A phenylalanine on a helix of the target, a UPF0149 family protein from Methylomicrobium lacus, is the landmark of this site. It lies between a polar, partly acidic patch and a hydrophobic one, and the first helix of a 75-residue minibinder runs across all three.

Target sequence: MTYQHIDSFFRHNDGVSSAAEAHGLATGMLCVNGQTPSNAWIKQLIEGEAPIGGDQARMLARLFEETQASLESDDYDFEPFLPDEDDVPLSEQIAALSDWCQGFLFGFGALYQDGAQSEQAKEILRDIAEFTKLDPDAAGEEDEVAFMEVSEYLRTAVLLLRAEFASKGRARIH

Starting binder: MRREPGRRGRKNLYVAYFQLFQELDDAQEGDPAVDEREDRAERELRAFAEANPDATLEEYQAEVDRILERYRAAR

The predicted pose of the binder on its target:
Amino acid sequence: MTYQHIDSFFRHNDGVSSAAEAHGLATGMLCVNGQTPSNAWIKQLIEGEAPIGGDQARMLARLFEETQASLESDDYDFEPFLPDEDDVPLSEQIAALSDWCQGFLFGFGALYQDGAQSEQAKEILRDIAEFTKLDPDAAGEEDEVAFMEVSEYLRTAVLLLRAEFASKGRARIH
Amino acid sequence: MRREPGRRGRKNLYVAYFQLFQELDDAQEGDPAVDEREDRAERELRAFAEANPDATLEEYQAEVDRILERYRAAR
């Protein structure tokens, strides 16, 4: 499943700008509730839009389920869904990274209920909020390094947030 | 008639809340003066959102900066 194939679905979507934003939204929801069903995510994606076809819905559900599985995996294979440097200019990669972070905060905020946050979680959420301010019109080698560093940071940061906030059913000991 | 924000407007507001609250002082918990300044900052952002349901993220970022400037000046 390529980024460009999924991203083409969002070119006419008024509420969600890119596949990166959609994936950020899924990741944010899953960090709060690891049992979030794919149809809750899809409903958020198409709110106020025309109905989607069955093939599109299956494609989106597959992306969500793969994301959910990668967050649960011991192999550390989660990564943000972003366009490859071979497919788009750096400015579009930076815009996608900002989109991803915006989607993440919305998905997290939509499901998060008031509660204590560790200092580590507060720092991560602050960093993600700063990444929403990335300027796609920036140019040069500094922006390429920043893109790589933020992408790598997010791989770890998401797992830490999920570990703190996502509840899974487990037997209670009385 | 008051317009409700669409999905993009709600997203921009949530992002702005994160940008604002991660910048507020978390010094002395329970200090009424700090609590009041934080409550004011939140009310200002909410008022901006109600007046501007279709504001872009850039417009929200500019308003967050103005709110933070007022927040820091109100010591």
């Amino acid at each position: 499943m390529t980024y460009q194939h999924i991203d083409s679905f969002f070119r006419h979507n008024d509420g969600v700008s890119s596949a990166a934003e959609a994936h950020g939204l899924a990741t944010g929801m899953l960090c709060v509730n690891g049992q979030t069903p794919s149809n809750a995510w899809i409903k958020q994606l198409i709110e106020g839009e025309a109905p989607i076809g069955g093939d599109q819905a299956r494609m989106l559900a597959r992306l969500f389920e793969e994301t959910q599985a990668s967050l649960e995996s011991d192999d550390y294979d989660f990564e943000p869904f972003l366009p490859d440097e071979d497919d788009v200019p750096l400015s579009e990669q930076i815009a996608a990274l900002s989109d991803w972070c915006q989607g993440f905060l919305f998905g997290f905020g939509a499901l998060y209920q008031d509660g204590a946050q560790s200092e580590q979680a507060k720092e991560i959420l602050r960093d993600i909020a700063e990444f929403t301010k990335l300027d796609p019109d920036a140019a040069g080698e500094e922006d390429e390094v920043a893109f790589m560093e933020v992408s790598e940071y997010l791989r770890t940061a998401v797992l830490l947030l999920r570990a703190e906030f996502a509840s899974k059913g487990r037997a209670r000991i009385h | 008639m008051r317009r409700e924000p669409g999905r993009r407007g709600r997203k921009n507001l949530y992002v702005a809340y994160f940008q604002l609250f991660q910048e507020l002082d978390d010094a002395q918990e329970g200090d009424p003066a700090v609590d009041e300044r934080e409550d004011r900052a939140e009310r200002e952002l909410r008022a901006f959102a109600e007046a501007n349901p279709d504001a872009t993220l850039e417009e929200y970022q500019a308003e967050v900066d103005r709110i933070l400037e007022r927040y820091r000046a109100a010591r």

All structures here are computed, and each change in binding reflects how a model rates the variant's predicted interface, with nothing measured.

The landmark is target F106, which binder R7, R10, K11 and Y14 all touch at the outset. To one side are the target's D14-G15-V16 loop and acidic E21 and E47. To the other, binder F18 meets the hydrophobic patch, and Q19, Q22 and E23 reach the target helix that runs through R126 and K133. Each variant is made from the best design so far, called the parent, and compared with it.

F18->I underperforms the starting design in silico by a wide margin. In the parent, the binder's phenylalanine rests against target L105, F108, G109 and L125. The variant cannot be placed on the target with confidence, so there are no new contacts to read. A plausible inference is that short, branched isoleucine cannot cover the surface that a flat ring does. F18 stays.

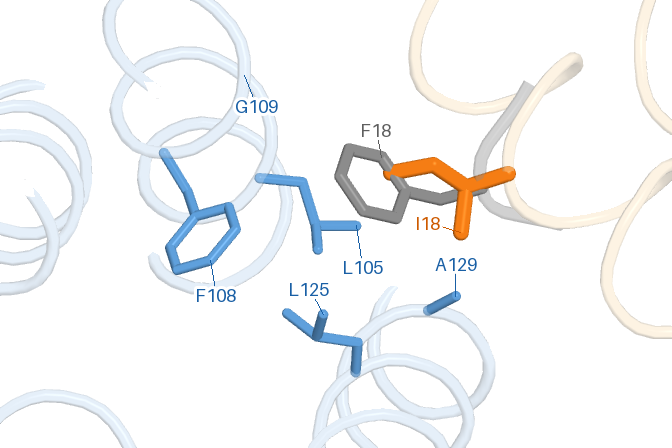
Binder F18->I beside target L105, F108, G109 and L125, with the old side chain in gray, the new one in orange and target residues in blue. Only one of the repeated predictions is pictured each time, with dashes for its possible hydrogen bonds; the text goes by what most predictions agree on, which may be fewer bonds.

R7->H is predicted to be beneficial. The binder's arginine forms a salt bridge with target E21 and a hydrogen bond to the G15 backbone, while lying against G15, V16 and F106. Histidine keeps that packing, hydrogen bonds to E21, and adds both packing and a hydrogen bond with target Q44. A compact ring with polar atoms seems to suit this mixed surface better than a long charged chain. Elsewhere, binder D26 gains a salt bridge with target K122, while binder R8 and V15 lose some contacts. This variant becomes the parent.

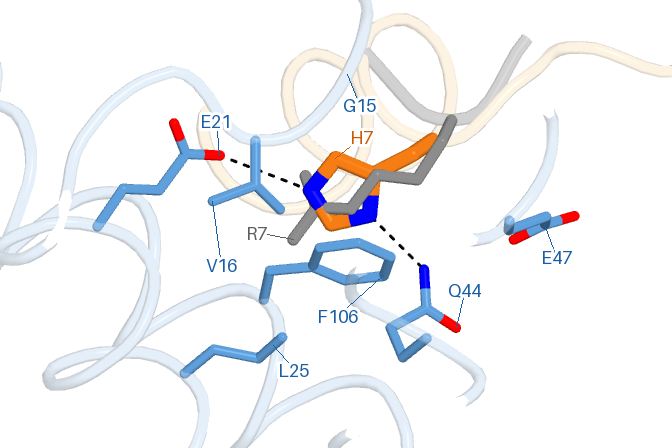
Binder R7->H among target G15, V16, E21, Q44 and F106.

With R8->Y, predicted affinity is lower. Binder R8 donates a hydrogen bond to the backbone of target D14, whereas tyrosine only grazes that residue. The flexible arginine is probably better able to reach a carbonyl on this loop, and the parent keeps it.

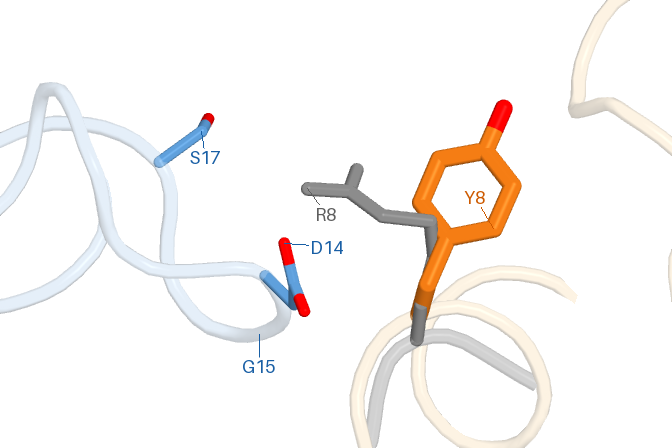
Binder R8->Y next to target D14, G15 and S17.

The pair R8->S and Q19->D is predicted to be strongly deleterious. Serine merely brushes target D14 and G15, so the backbone hydrogen bond is lost again. Binder Q19 hydrogen bonds to target T132 and leans on K133; aspartate trades this for a salt bridge with K133, but also puts its negative charge near target E130. Repulsion may offset the new ion pair, though the cost cannot be divided between the edits. Neither is kept.

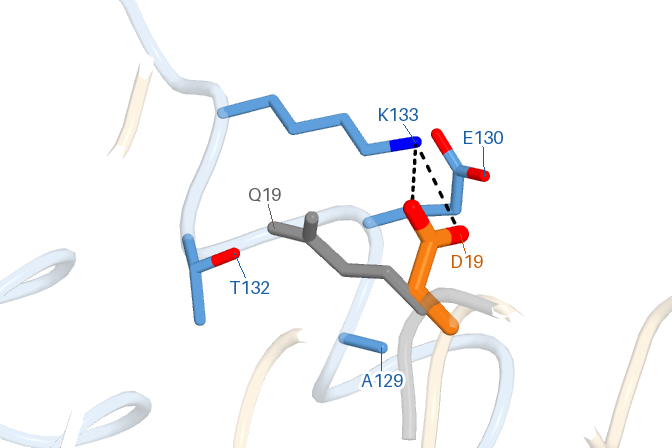
Binder Q19->D near target E130, T132 and K133.

Combining F21->Y with L57->V gives much lower predicted affinity. Binder F21 has no persistent contact with the target, while L57, on the binder's third helix, rests against target Q102. The variant has no reliable docked arrangement. Either edit might disturb the binder's own helix packing, or valine might fall short of Q102, but the contacts cannot settle it. The parent stands.

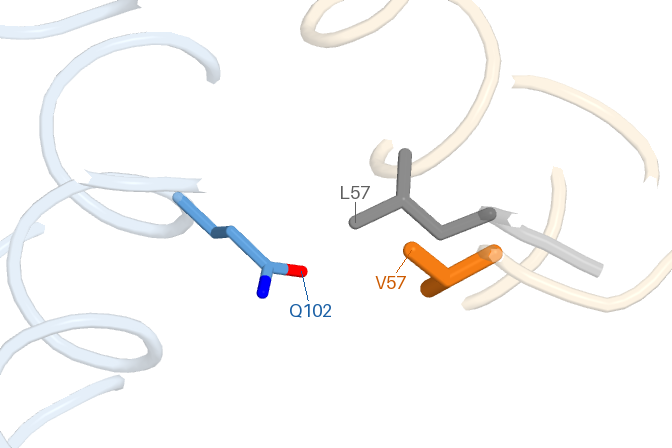
Binder L57->V and target Q102.

R10->H underperforms badly in silico. In this parent, binder R10 makes a salt bridge with target E47, hydrogen bonds to Q44 and lies against F106. Histidine holds none of these steadily. Binder H7 also loses its hold on target V16, E21 and F106, as binder R8 and K11 pair with E21 instead. Arginine's length and charge appear to keep this end of the helix seated, so it is retained.

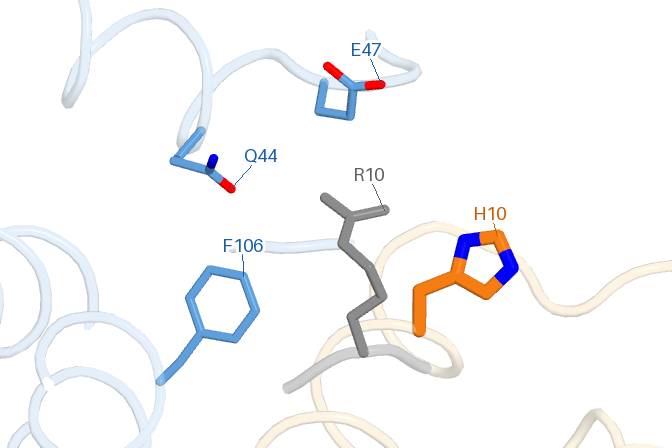
Binder R10->H facing target Q44, E47 and F106.

Together, H7->Y and Y14->E outperform the parent in silico. Tyrosine at binder position 7 keeps the packing on target G15, V16 and F106 and the hydrogen bond to E21. It gives up Q44 but now packs against E21 too. At binder position 14, glutamate still touches target F106 and G109, presumably through its methylene groups, and lets go of A110. The larger ring at position 7 is an appealing explanation, but neither edit is tested alone. Both are carried forward in the new parent.

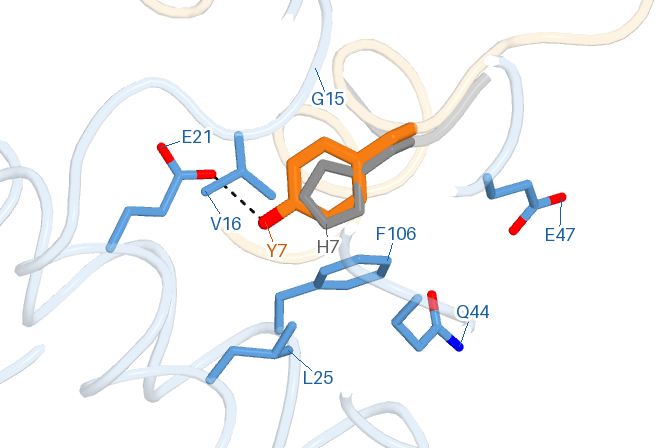
Binder H7->Y with target G15, V16, E21, Q44 and F106.

On this new background, F18->I is predicted to be deleterious. This time the complex can be read: isoleucine touches target L105 but not F108, G109 or L125, all of which the ring reaches. Binder V15 shifts from target T132 to L105, and binder Q61 picks up T132 and K133, without making up the difference. Hydrophobicity alone appears insufficient here, and the parent is unchanged.

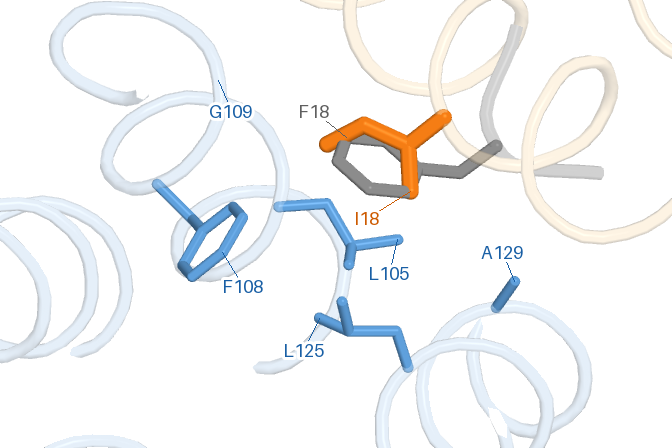
Binder F18->I in the Y7/E14 background, with target L105, F108, G109 and L125.

E4->P with E50->R is predicted to be neutral. Binder position 4 is in a loop near the N-terminus and position 50 is in the second helix, and neither engages the target consistently before or after. That probably explains why even a proline and a charge reversal make so little difference. The edits are not adopted.

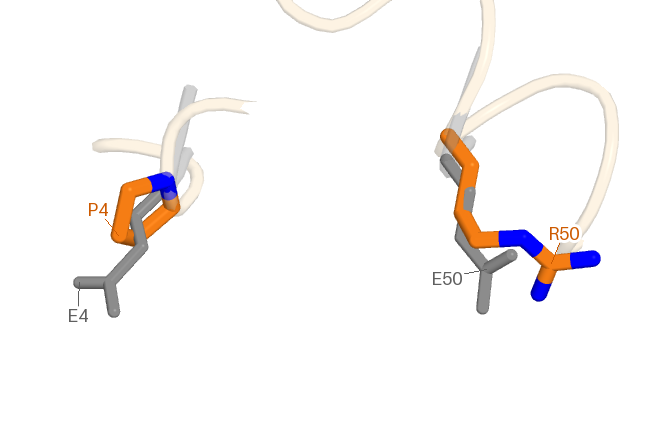
Binder E4->P and E50->R, with no target residue close enough to be drawn.

Predicted affinity falls when F18->I is paired with D39->N. Binder position 39, in the second helix, stays clear of the target with either side chain. Isoleucine again keeps only target L105 from the phenylalanine's contacts. The result resembles F18->I alone on this parent, which points to the missing ring as the likely cause. Both edits are dropped.

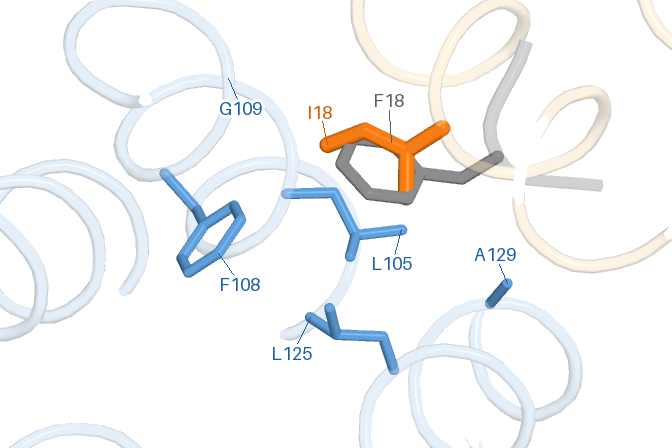
Binder F18->I, from the variant that also carries D39->N, against target L105, F108, G109 and L125.

A variant carrying F18->K and L57->T falls far below the parent in predicted affinity. It yields no trustworthy complex to compare with the parent, where F18 covers the hydrophobic patch and L57 touches target Q102. Burying a charged amine among leucines would be costly, and threonine is shorter and more polar than leucine, so either edit could contribute. Neither goes forward.

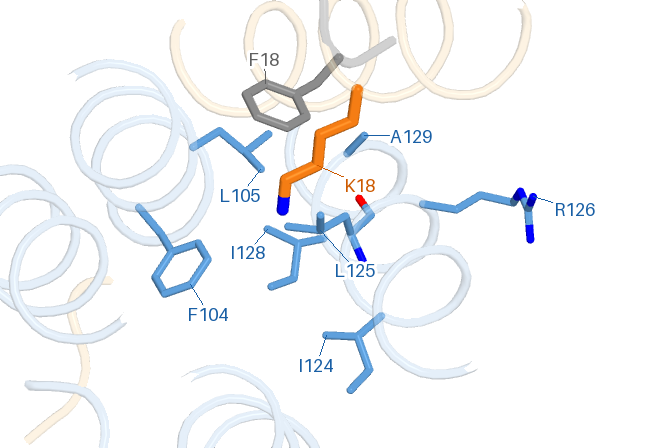
Binder F18->K, with the variant laid onto the parent's pose, near target F104, L105, I124, L125 and I128.

K11->Q plus Q22->N is predicted to be highly deleterious. Binder K11 hydrogen bonds to target Q102 and lies along F106. Glutamine still touches both, but directs its hydrogen bond to target E21. Binder Y7 loses its contacts with E21, and binder R8 leaves the D14 backbone to pair with that glutamate. At binder position 22, asparagine packs against target R126 as glutamine does. The rearrangement around E21 is the more visible suspect, although the edits are not separated. The parent keeps K11 and Q22.

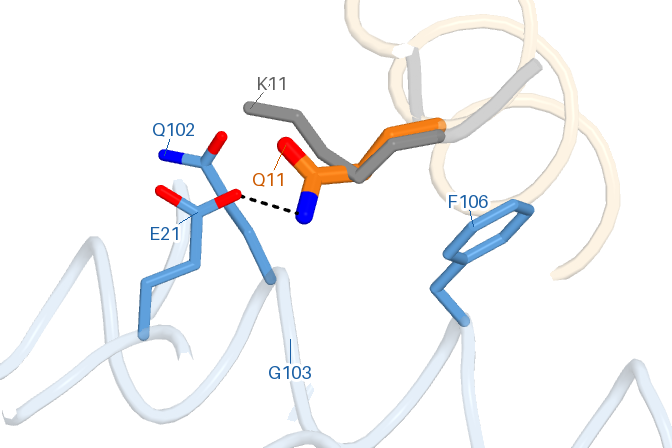
Binder K11->Q among target E21, Q102 and F106.

F18->Y with Q19->A also underperforms heavily in silico. Tyrosine keeps target L105, G109 and L125 but loses F108, and alanine gives up the glutamine's contacts with target T132 and K133. The added hydroxyl may fit poorly in a nonpolar patch, or the truncation at position 19 may be what matters, or both. These edits are discarded.

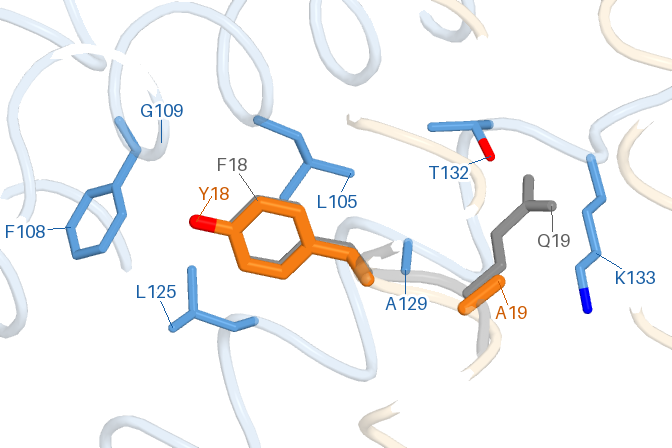
Binder F18->Y and Q19->A with target L105, F108, G109, L125, T132 and K133.

Making Y7->L and R10->F lowers predicted affinity. The binder shifts on the target: leucine leaves the tyrosine's place by G15, V16, E21 and F106 and touches D14, G48 and E49 instead. Phenylalanine at binder position 10 still contacts target F106 but cannot form the salt bridge with E47. Binder K11 also loses its hydrogen bond to target Q102. Polar partners for the two target glutamates may help hold the helix in register, and the parent retains them.

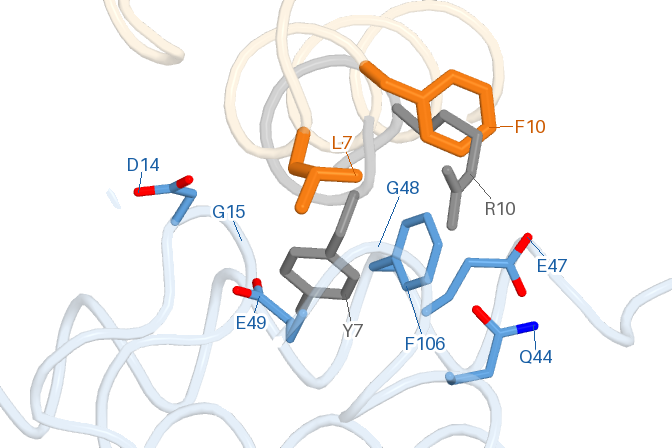
Binder Y7->L and R10->F near target D14, G15, E47, G48, E49 and F106.

F18->L underperforms the parent in silico. Like isoleucine, leucine reaches target L105 and misses F108, G109 and L125, and binder R10 loses its salt bridge with target E47 as well. Moving the branch point along the side chain does not restore the packing, which suggests that the ring's size and flat shape are what count. F18 remains.

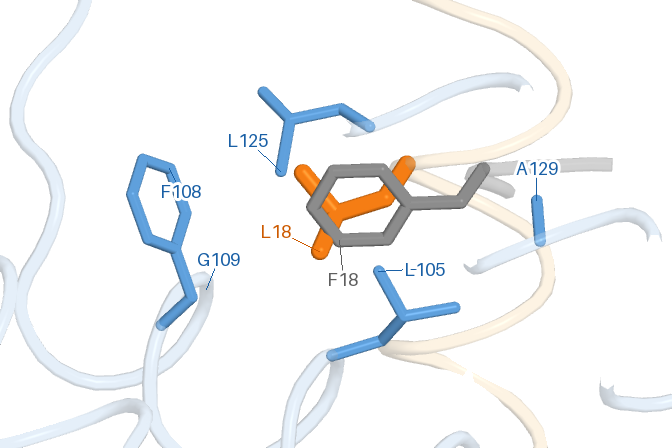
Binder F18->L beside target L105, F108, G109 and L125.

Q19->M leaves predicted affinity about the same. Methionine loses the glutamine's hydrogen bond to target T132 but still lies against K133, and binder K11, V15 and Q61 gain packing on target Q102, L105 and K133, respectively. The hydrogen bond therefore looks dispensable, at least when a side chain of similar length keeps the packing. The parent stays as it is.

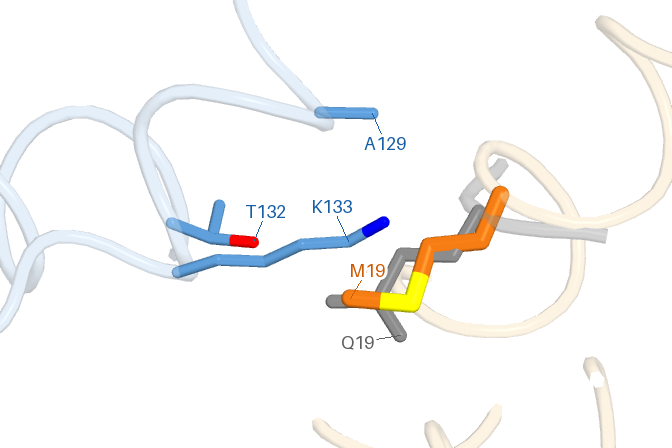
Binder Q19->M next to target A129, T132 and K133.

The best design overall is the one produced by H7->Y and Y14->E, so it differs from the start by R7->Y and Y14->E. Its predicted affinity is far higher than the starting design's, and its interface is modelled with confidence.

Final binder: MRREPGYRGRKNLEVAYFQLFQELDDAQEGDPAVDEREDRAERELRAFAEANPDATLEEYQAEVDRILERYRAAR

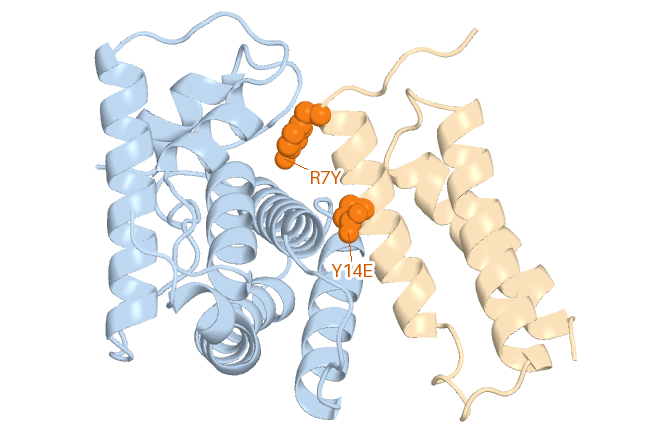
The final complex, with the target in pale blue, the binder in pale orange and the side chains that differ from the start as orange spheres.

For this target, the predictions favor a helix with phenylalanine at binder position 18, spanning target L105, F108, G109 and L125. At position 7 they favor a ring that can hydrogen bond to target E21 while packing on G15, V16 and F106: histidine improves on arginine, and tyrosine, together with E14, improves further. They also favor long, basic side chains nearby, with R10 reaching target E47, R8 reaching the D14 backbone and, less certainly, K11 bonding to Q102. Binder V15 and L57 add packing on Q102, though neither is tested alone. Position 19 accepts glutamine or methionine against target K133.

The predictions argue against aliphatic replacements for F18, histidine at position 10 and tyrosine at position 8. Lysine or tyrosine at 18, aspartate or alanine at 19, and smaller residues at 57 also look risky, but appear only in paired edits. Binder E23 and D26 end up near the like charges of target E130 and E119, and whether relieving that would help is untested.